Researcher: The target is a cell wall biosynthesis glycosyltransferase from Pseudomonadota: MIDVIIPCYNAENTLLRSVQSALNQAELGKIWLIDDSSTDRTFELMLSLKKQFPKKICIEQMPKNGGVAKARNWGALQSEAEIIAFLDADDAYEPQALQVAQAVMDFCPDVSLVRLDLKPVGIAEKICHASSI

The starting nanobody, numbered sequentially along its chain, is: QVQLQESGGGLVQAGGSLRLSCAASGTTISDSINGWYRQAPGKERELVASILTSGLTIYADSVKGRFTISRDNAKNTVYLQMNSLKPEDTAVYYCAVLDVERYRRGEDFEYWGQGTQVTVSS

Predicted structure:
């Protein structure tokens, strides 16, 4: 099971699509929505999504805007999953994105961290260090 | 003091329609998240539909295309139009108002109605 960390800042117009793309992944554990002190309706949307999917969605608030890196780190610290993935609040996973990430982890057994970022439409980044095996 | 009163429930044949109403007092519904939840026997309460302060609507996958949430700010009332009803829609339906600012302060933020029974016969 793979937890997905979504840092959220003023994402009221994009967050729903991003969350739905993660919910569609069969390998999904939990989705961690981390509000980085949004000033628009982002947090309102996060709360509604938590109410819609209470077993899948967790929400957290940063005390002040600290930037995407701090929000990602905070979300990673909350997750107890063996594998975490990051998704930007204005991006969406392609179908089977987490299946691909899991396959990379299985294929490269000496890699302890694989990060899969998907840009809005069509960009996936695969990171795999070559094994000495 | 916030009070929510649901009405419009009842018994209906499969394929039929019902319109639920939730009249609110003690709060302005346009300032809060408004929602309809349901609980079938032996199941946990689940979100059916939500309407945000912006007017953005969110639906459970099981009701998309069949149910419509709306509100009338002048009457301080939230509606759920339920079309193409199925036996699986049988539940007690609850109106809820969620105060986002109270949630941010760590305060009690949920206000619930008493519920109205919807029964869909096959």
């Amino acid at each position: 099971m793979i937890d997905v960390i979504i840092p959220c800042y003023n994402a009221e117009n994009t967050l729903l699509r991003s969350v739905q793309s993660a919910l569609n992944q069969a390998e999904l554990g939990k989705i961690w929505l981390i509000d980085d002190s949004s000033t628009d309706r982002t947090f309102e949307l996060m709360l509604s999504l938590k109410k819609q999917f209470p077993k899948k969605i967790c929400i957290e608030q940063m005390p002040k805007n600290g930037g995407v890196a701090k929000a990602r780190n905070w979300g990673a610290l909350q997750s107890e999953a063996e594998i975490i993935a990051f998704l930007d609040a204005d991006d969406a996973y392609e179908p089977q994105a987490l299946q691909v990430a899991q396959a990379v982890m299985d294929f490269c057994p000496d890699v302890s961290l694989v990060r899969l970022d998907l840009k809005p439409v069509g960009i996936a980044e695969k990171i795999c260090h070559a094994s000495s095996i | 003091q916030v009070q929510l009163q649901e009405s419009g429930g009842g018994l209906v044949q499969a394929g039929g329609s019902l319109r639920l109403s939730c009249a609110a007092s003690g709060t302005t519904i346009s300032d809060s998240i408004n929602g309809w939840y349901r609980q079938a026997p032996g199941k946990e309460r689940e979100l059916v539909a939500s309407i945000l302060t912006s007017g953005l609507t969110i639906y459970a996958d099981s009701v998309k295309g069949r149910f419509t949430i709306s509100r009338d700010n002048a009457k301080n009332t939230v509606y759920l139009q339920m079309n193409s009803l199925k036996p699986e829609d049988t539940a007690v339906y609850y109106c809820a108002v969620l105060d986002v600012e109270r949630y941010r302060r760590g305060e009690d933020f949920e206000y619930w109605g008493q519920g109205t029974q919807v029964t869909v016969s096959s």

Modeller: All structures and binding effects here are computed, not measured.

Researcher: What happens with Tyr59Phe in CDR2 and Tyr103His in CDR3?

Modeller: The pair is predicted to impair binding greatly, leaving no reliable pose. Tyr59 makes a backbone hydrogen bond to target Gln52, while Tyr103 rests on target Phe43, Leu47 and Ile59. A smaller, more polar histidine may cover that hydrophobic patch poorly, but neither mutation can be blamed individually.

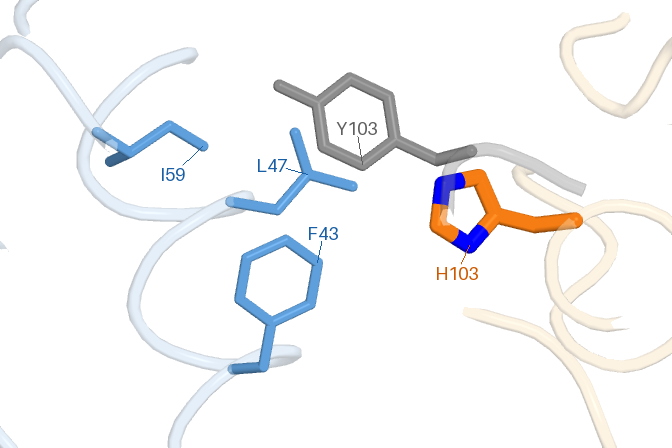
Tyr103His on the earlier pose, with the old side chain gray, the new one orange and target Phe43, Leu47 and Ile59 blue. Throughout, dashed lines are the polar contacts of just the one model drawn; the text counts only contacts that most of the models share.

Researcher: What about Leu52Tyr in CDR2?

Modeller: This design is a far poorer predicted binder. Leu52 lies against target Glu44 and Leu45, on a helix. Tyrosine yields no dependable complex, perhaps because its ring needs more room.

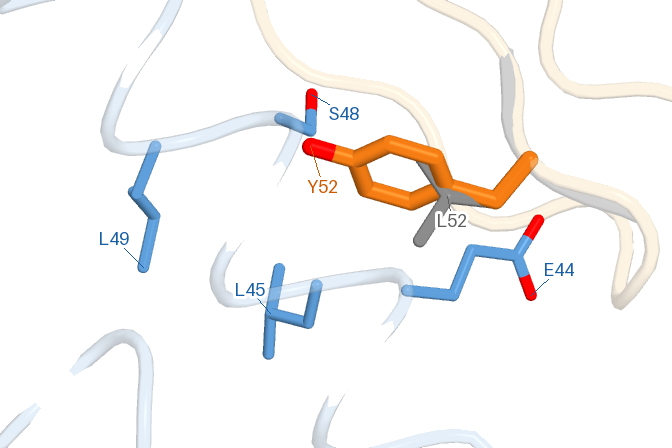
Leu52Tyr on the earlier pose, near target Glu44, Leu45 and Ser48.

Researcher: And Thr53Ser in CDR2 with Arg104Lys in CDR3?

Modeller: Together they are expected to enhance affinity, giving the best design so far. Serine keeps threonine's backbone and side-chain hydrogen bonds to target Glu44 but gives up its packing there. Lysine, like arginine, leans on target Phe43. These similar contacts don't explain the gain or show which mutation supplies it.

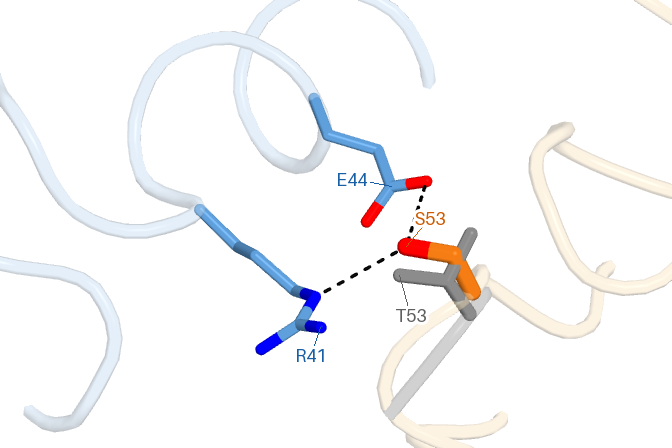
Thr53Ser with target Arg41 and Glu44.

Researcher: Building on that, how do Ile33Val in CDR1 and Ser54Arg in CDR2 fare?

Modeller: Expected affinity is greatly reduced, and the pose becomes uncertain. Ile33 sits against target Glu44 and Leu47, and Ser54 against target Arg41. Valine shortens a packing side chain, while arginine brings bulk and like charge toward the target's arginine. Either could be responsible.

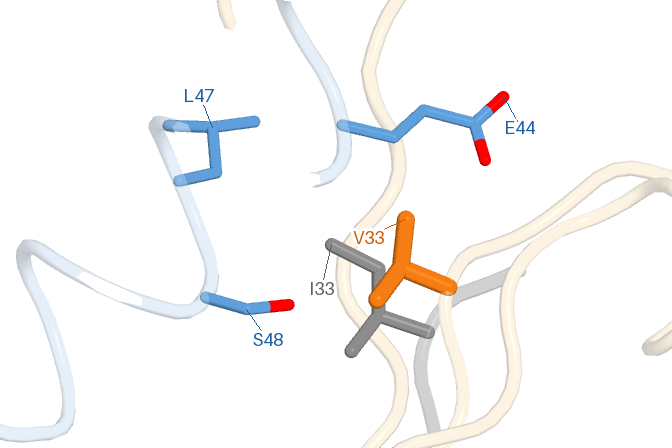
Ile33Val with target Glu44, Leu47 and Ser48.

Researcher: What does Ile33His do?

Modeller: It is predicted to impair binding severely, with no convincing placement on the target. A flat, polar ring probably cannot reproduce isoleucine's aliphatic fit against target Leu47 and Glu44.

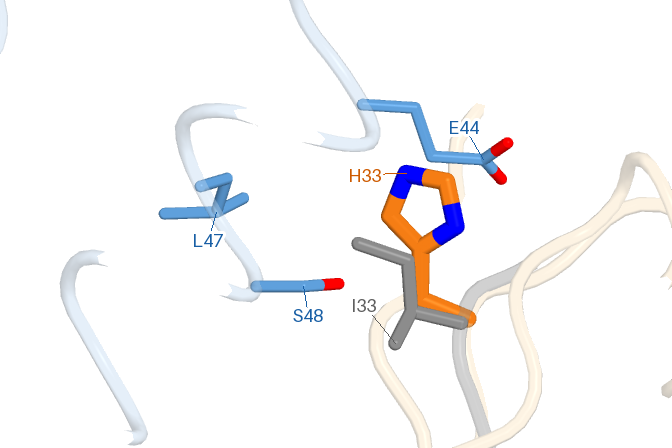
Ile33His on the earlier pose, near target Glu44, Leu47 and Ser48.

Researcher: How about Tyr59Pro?

Modeller: That makes a better predicted binder, now the best design so far. The backbone hydrogen bond to target Gln52 dwindles to a faint contact, while binder Ile33 gains packing against target Ser48. Proline restricts the backbone and may subtly reseat the nanobody; its own contacts don't account for the improvement.

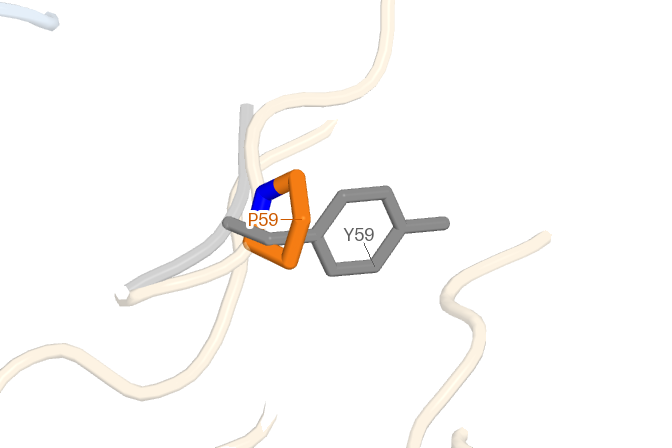
Tyr59Pro, with no target residue close enough to be drawn.

Researcher: With proline in place, what does Ile58Leu in CDR2 do?

Modeller: It is predicted to improve binding and is carried forward. Ile58 only grazes target Leu45, Ser48 and Gln52, whereas leucine settles against target Leu16. Branching farther from the backbone seems to help it reach this hydrophobic partner.

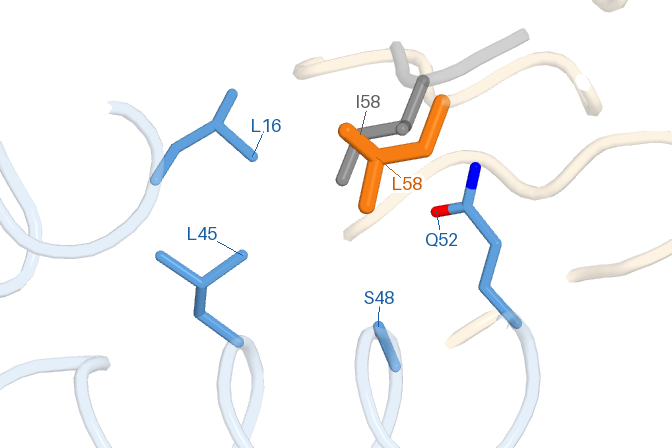
Ile58Leu with target Leu16, Leu45, Ser48 and Gln52.

Researcher: What comes of Leu52Phe with Lys104Leu?

Modeller: The result is a much poorer predicted binder, lacking a credible pose. In the best design so far, Leu52 fits against target Glu44, Leu45 and Ser48, and Lys104 against target Phe43. A ring at 52 may crowd the helix, as suspected for tyrosine, but replacing the long, charged lysine could also matter.

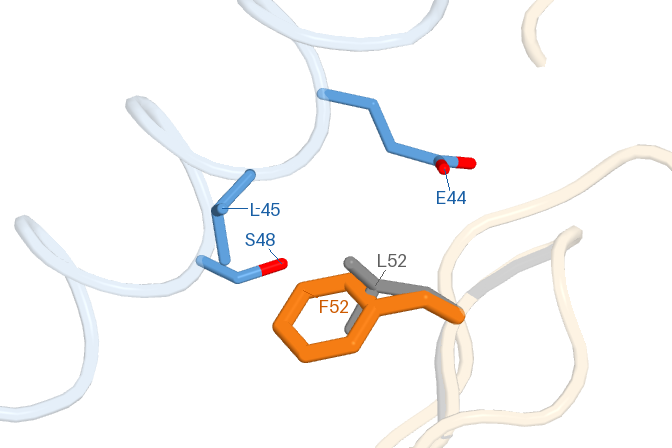
Leu52Phe on the earlier pose, near target Glu44, Leu45 and Ser48.

Researcher: And Leu58Tyr?

Modeller: This mutation is expected to reduce affinity sharply, and no trustworthy complex emerges. Leucine offers target Leu16 a compact, nonpolar partner; tyrosine's larger ring and hydroxyl may be hard to accommodate there.

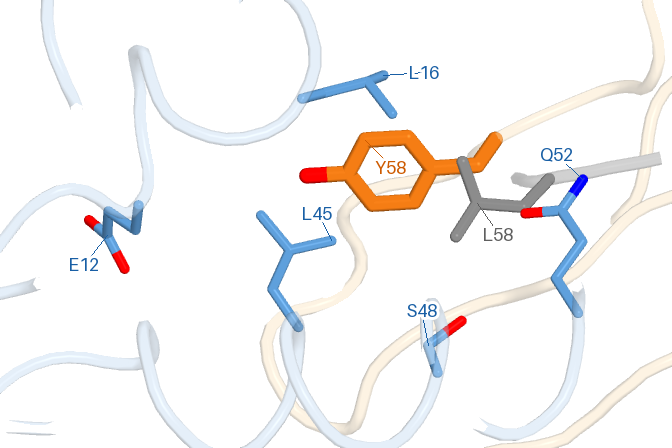
Leu58Tyr with target Glu12, Leu16, Leu45, Ser48 and Gln52.

Researcher: What about Val100Asp in CDR3?

Modeller: Predicted binding is essentially unchanged, so valine stays. It touches target Phe43 and Glu44, whereas aspartate keeps only Glu44, bringing two negative charges together. Binder Ser54 also loses contact with target Arg41. The contacts don't explain why these changes are tolerated.

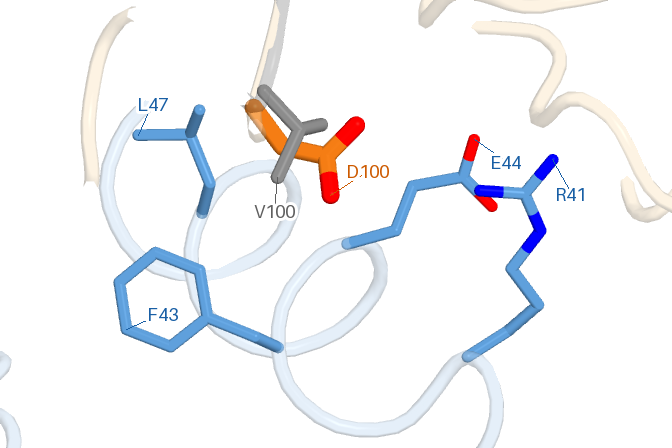
Val100Asp with target Arg41, Phe43, Glu44 and Leu47.

Researcher: How does Ser53Ala fare?

Modeller: It is predicted to impair binding greatly. In the best design so far, Ser53 hydrogen-bonds to target Arg41 and Glu44, with an additional backbone bond to that glutamate. Alanine keeps only the backbone bond, and binder Ser54 loses its contact with target Arg41. Since only a hydroxyl is removed, that group appears to anchor this part of the loop.

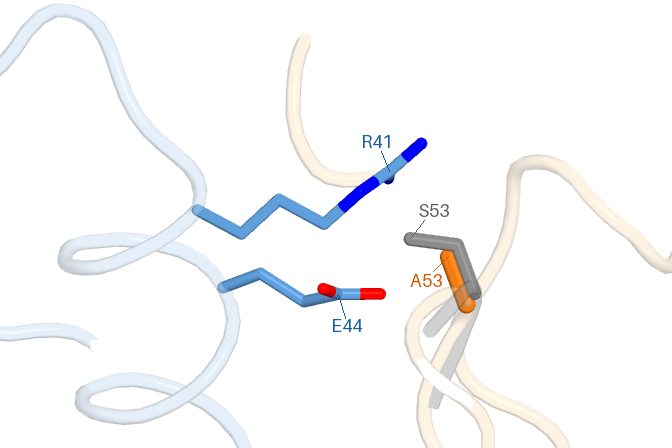
Ser53Ala with target Arg41 and Glu44.

Researcher: What happens with Leu58Phe?

Modeller: The design is a poorer predicted binder, though the drop is smaller than with tyrosine. Phenylalanine keeps target Leu16 and adds target Leu45 and Gln52. However, binder Pro59 loses a backbone hydrogen bond to target Gln52 that is present in the best design so far. The ring may win its extra packing by displacing the neighbouring backbone.

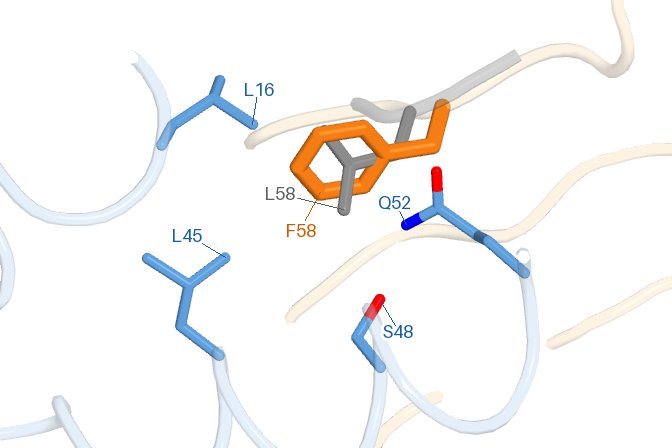
Leu58Phe with target Leu16, Leu45, Ser48 and Gln52.

Researcher: And Ser53Asn with Pro59Gly?

Modeller: Together they are expected to reduce affinity greatly, and the nanobody binds in a different modelled pose. Position 53 trades target Arg41 and Glu44 for backbone and side-chain hydrogen bonds to target Gln20. Glycine loses proline's bond to target Gln52 and finds no lasting partner. Both a larger side chain and a looser backbone could contribute.

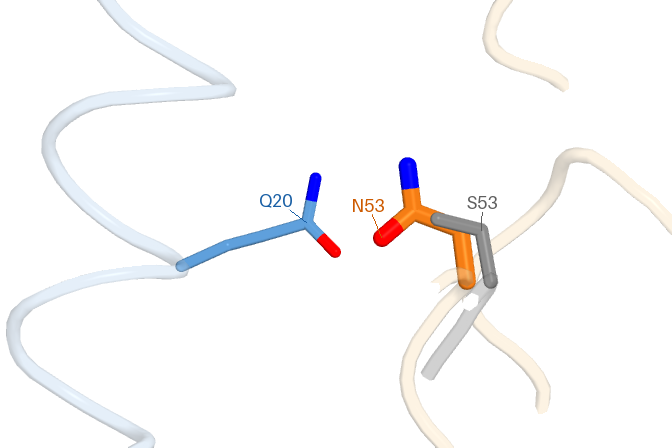
Ser53Asn with target Gln20, the old binder laid onto the new pose.

Researcher: What about Leu52Asn with Glu110Tyr in CDR3?

Modeller: This is a far poorer predicted binder, with no well-defined pose. Asparagine puts a polar amide where leucine meets target Glu44, Leu45 and Ser48, while tyrosine cannot form Glu110's salt bridge to target Lys51. Their separate costs are unknown.

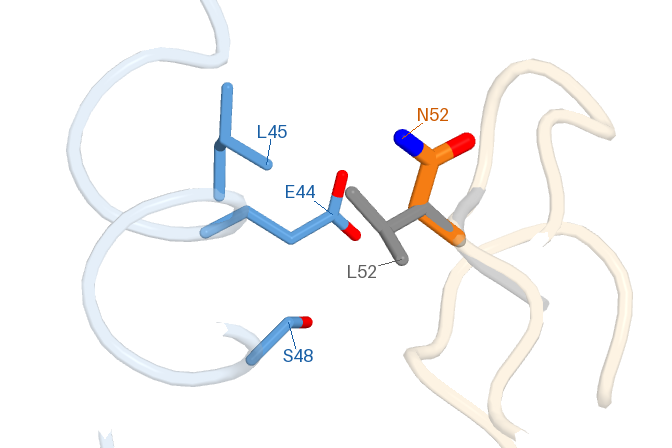
Leu52Asn on the earlier pose, near target Glu44, Leu45 and Ser48.

Researcher: What does Ser54Val do?

Modeller: Predicted binding is severely impaired, and the placement becomes unreliable. Serine lies against target Arg41. Branched, nonpolar valine may suit that charged neighbour poorly or distort the CDR2 loop.

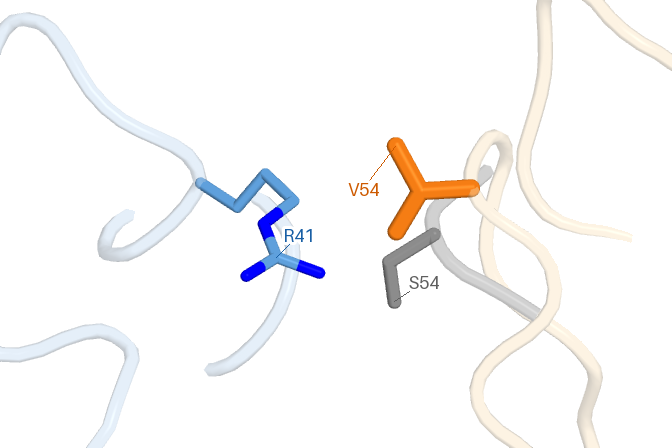
Ser54Val with target Arg41.

Researcher: And Ser53Asp?

Modeller: It is expected to reduce affinity greatly. The pose changes, with aspartate hydrogen-bonding to target Gln20 instead of Arg41 and Glu44. Repulsion from target Glu44 is plausible, but the design with neutral asparagine also moves, so size or the missing hydroxyl may matter too.

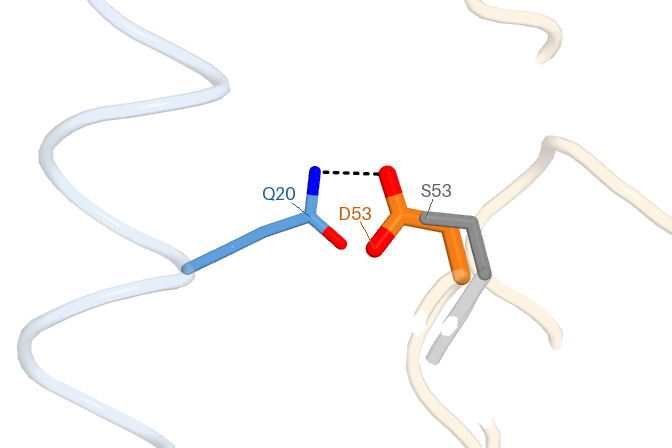
Ser53Asp with target Gln20, the old binder laid onto the new pose.

Researcher: Which design is best overall?

Modeller: The one carrying Thr53Ser, Ile58Leu, Tyr59Pro and Arg104Lys. It is a far better predicted binder than the start, although confidence in its interface is only moderate. Its sequence is: QVQLQESGGGLVQAGGSLRLSCAASGTTISDSINGWYRQAPGKERELVASILSSGLTLPADSVKGRFTISRDNAKNTVYLQMNSLKPEDTAVYYCAVLDVERYKRGEDFEYWGQGTQVTVSS

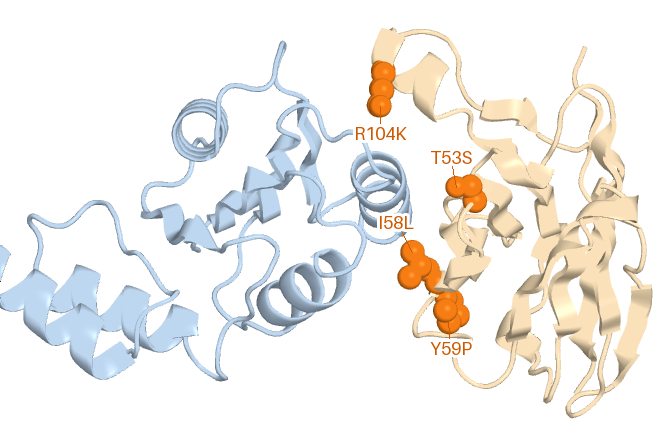
The final complex, with the target pale blue, the binder pale orange and side chains that differ from the start as orange spheres.

Researcher: What does this target want from a binder?

Modeller: The predictions favor close-fitting side chains along the target helix from Phe43 to Gln52. In the binder, that means aliphatic residues at 33 and 52, leucine at 58 to reach target Leu16, and proline at 59. They also favor a small hydroxyl-bearing residue at 53, bonding to target Arg41 and Glu44, beside serine at 54.

The modelled interface also has binder Tyr103 and Lys104 on target Phe43, with binder Tyr37, Leu47, Leu98 and Glu110 around target Lys51, though none is varied alone. Binder position 100 accepts either valine or aspartate.

The predictions disfavor histidine at 33, tyrosine at 52, alanine or aspartate at 53, valine at 54, and aromatic rings at 58, even one that touches more of the target.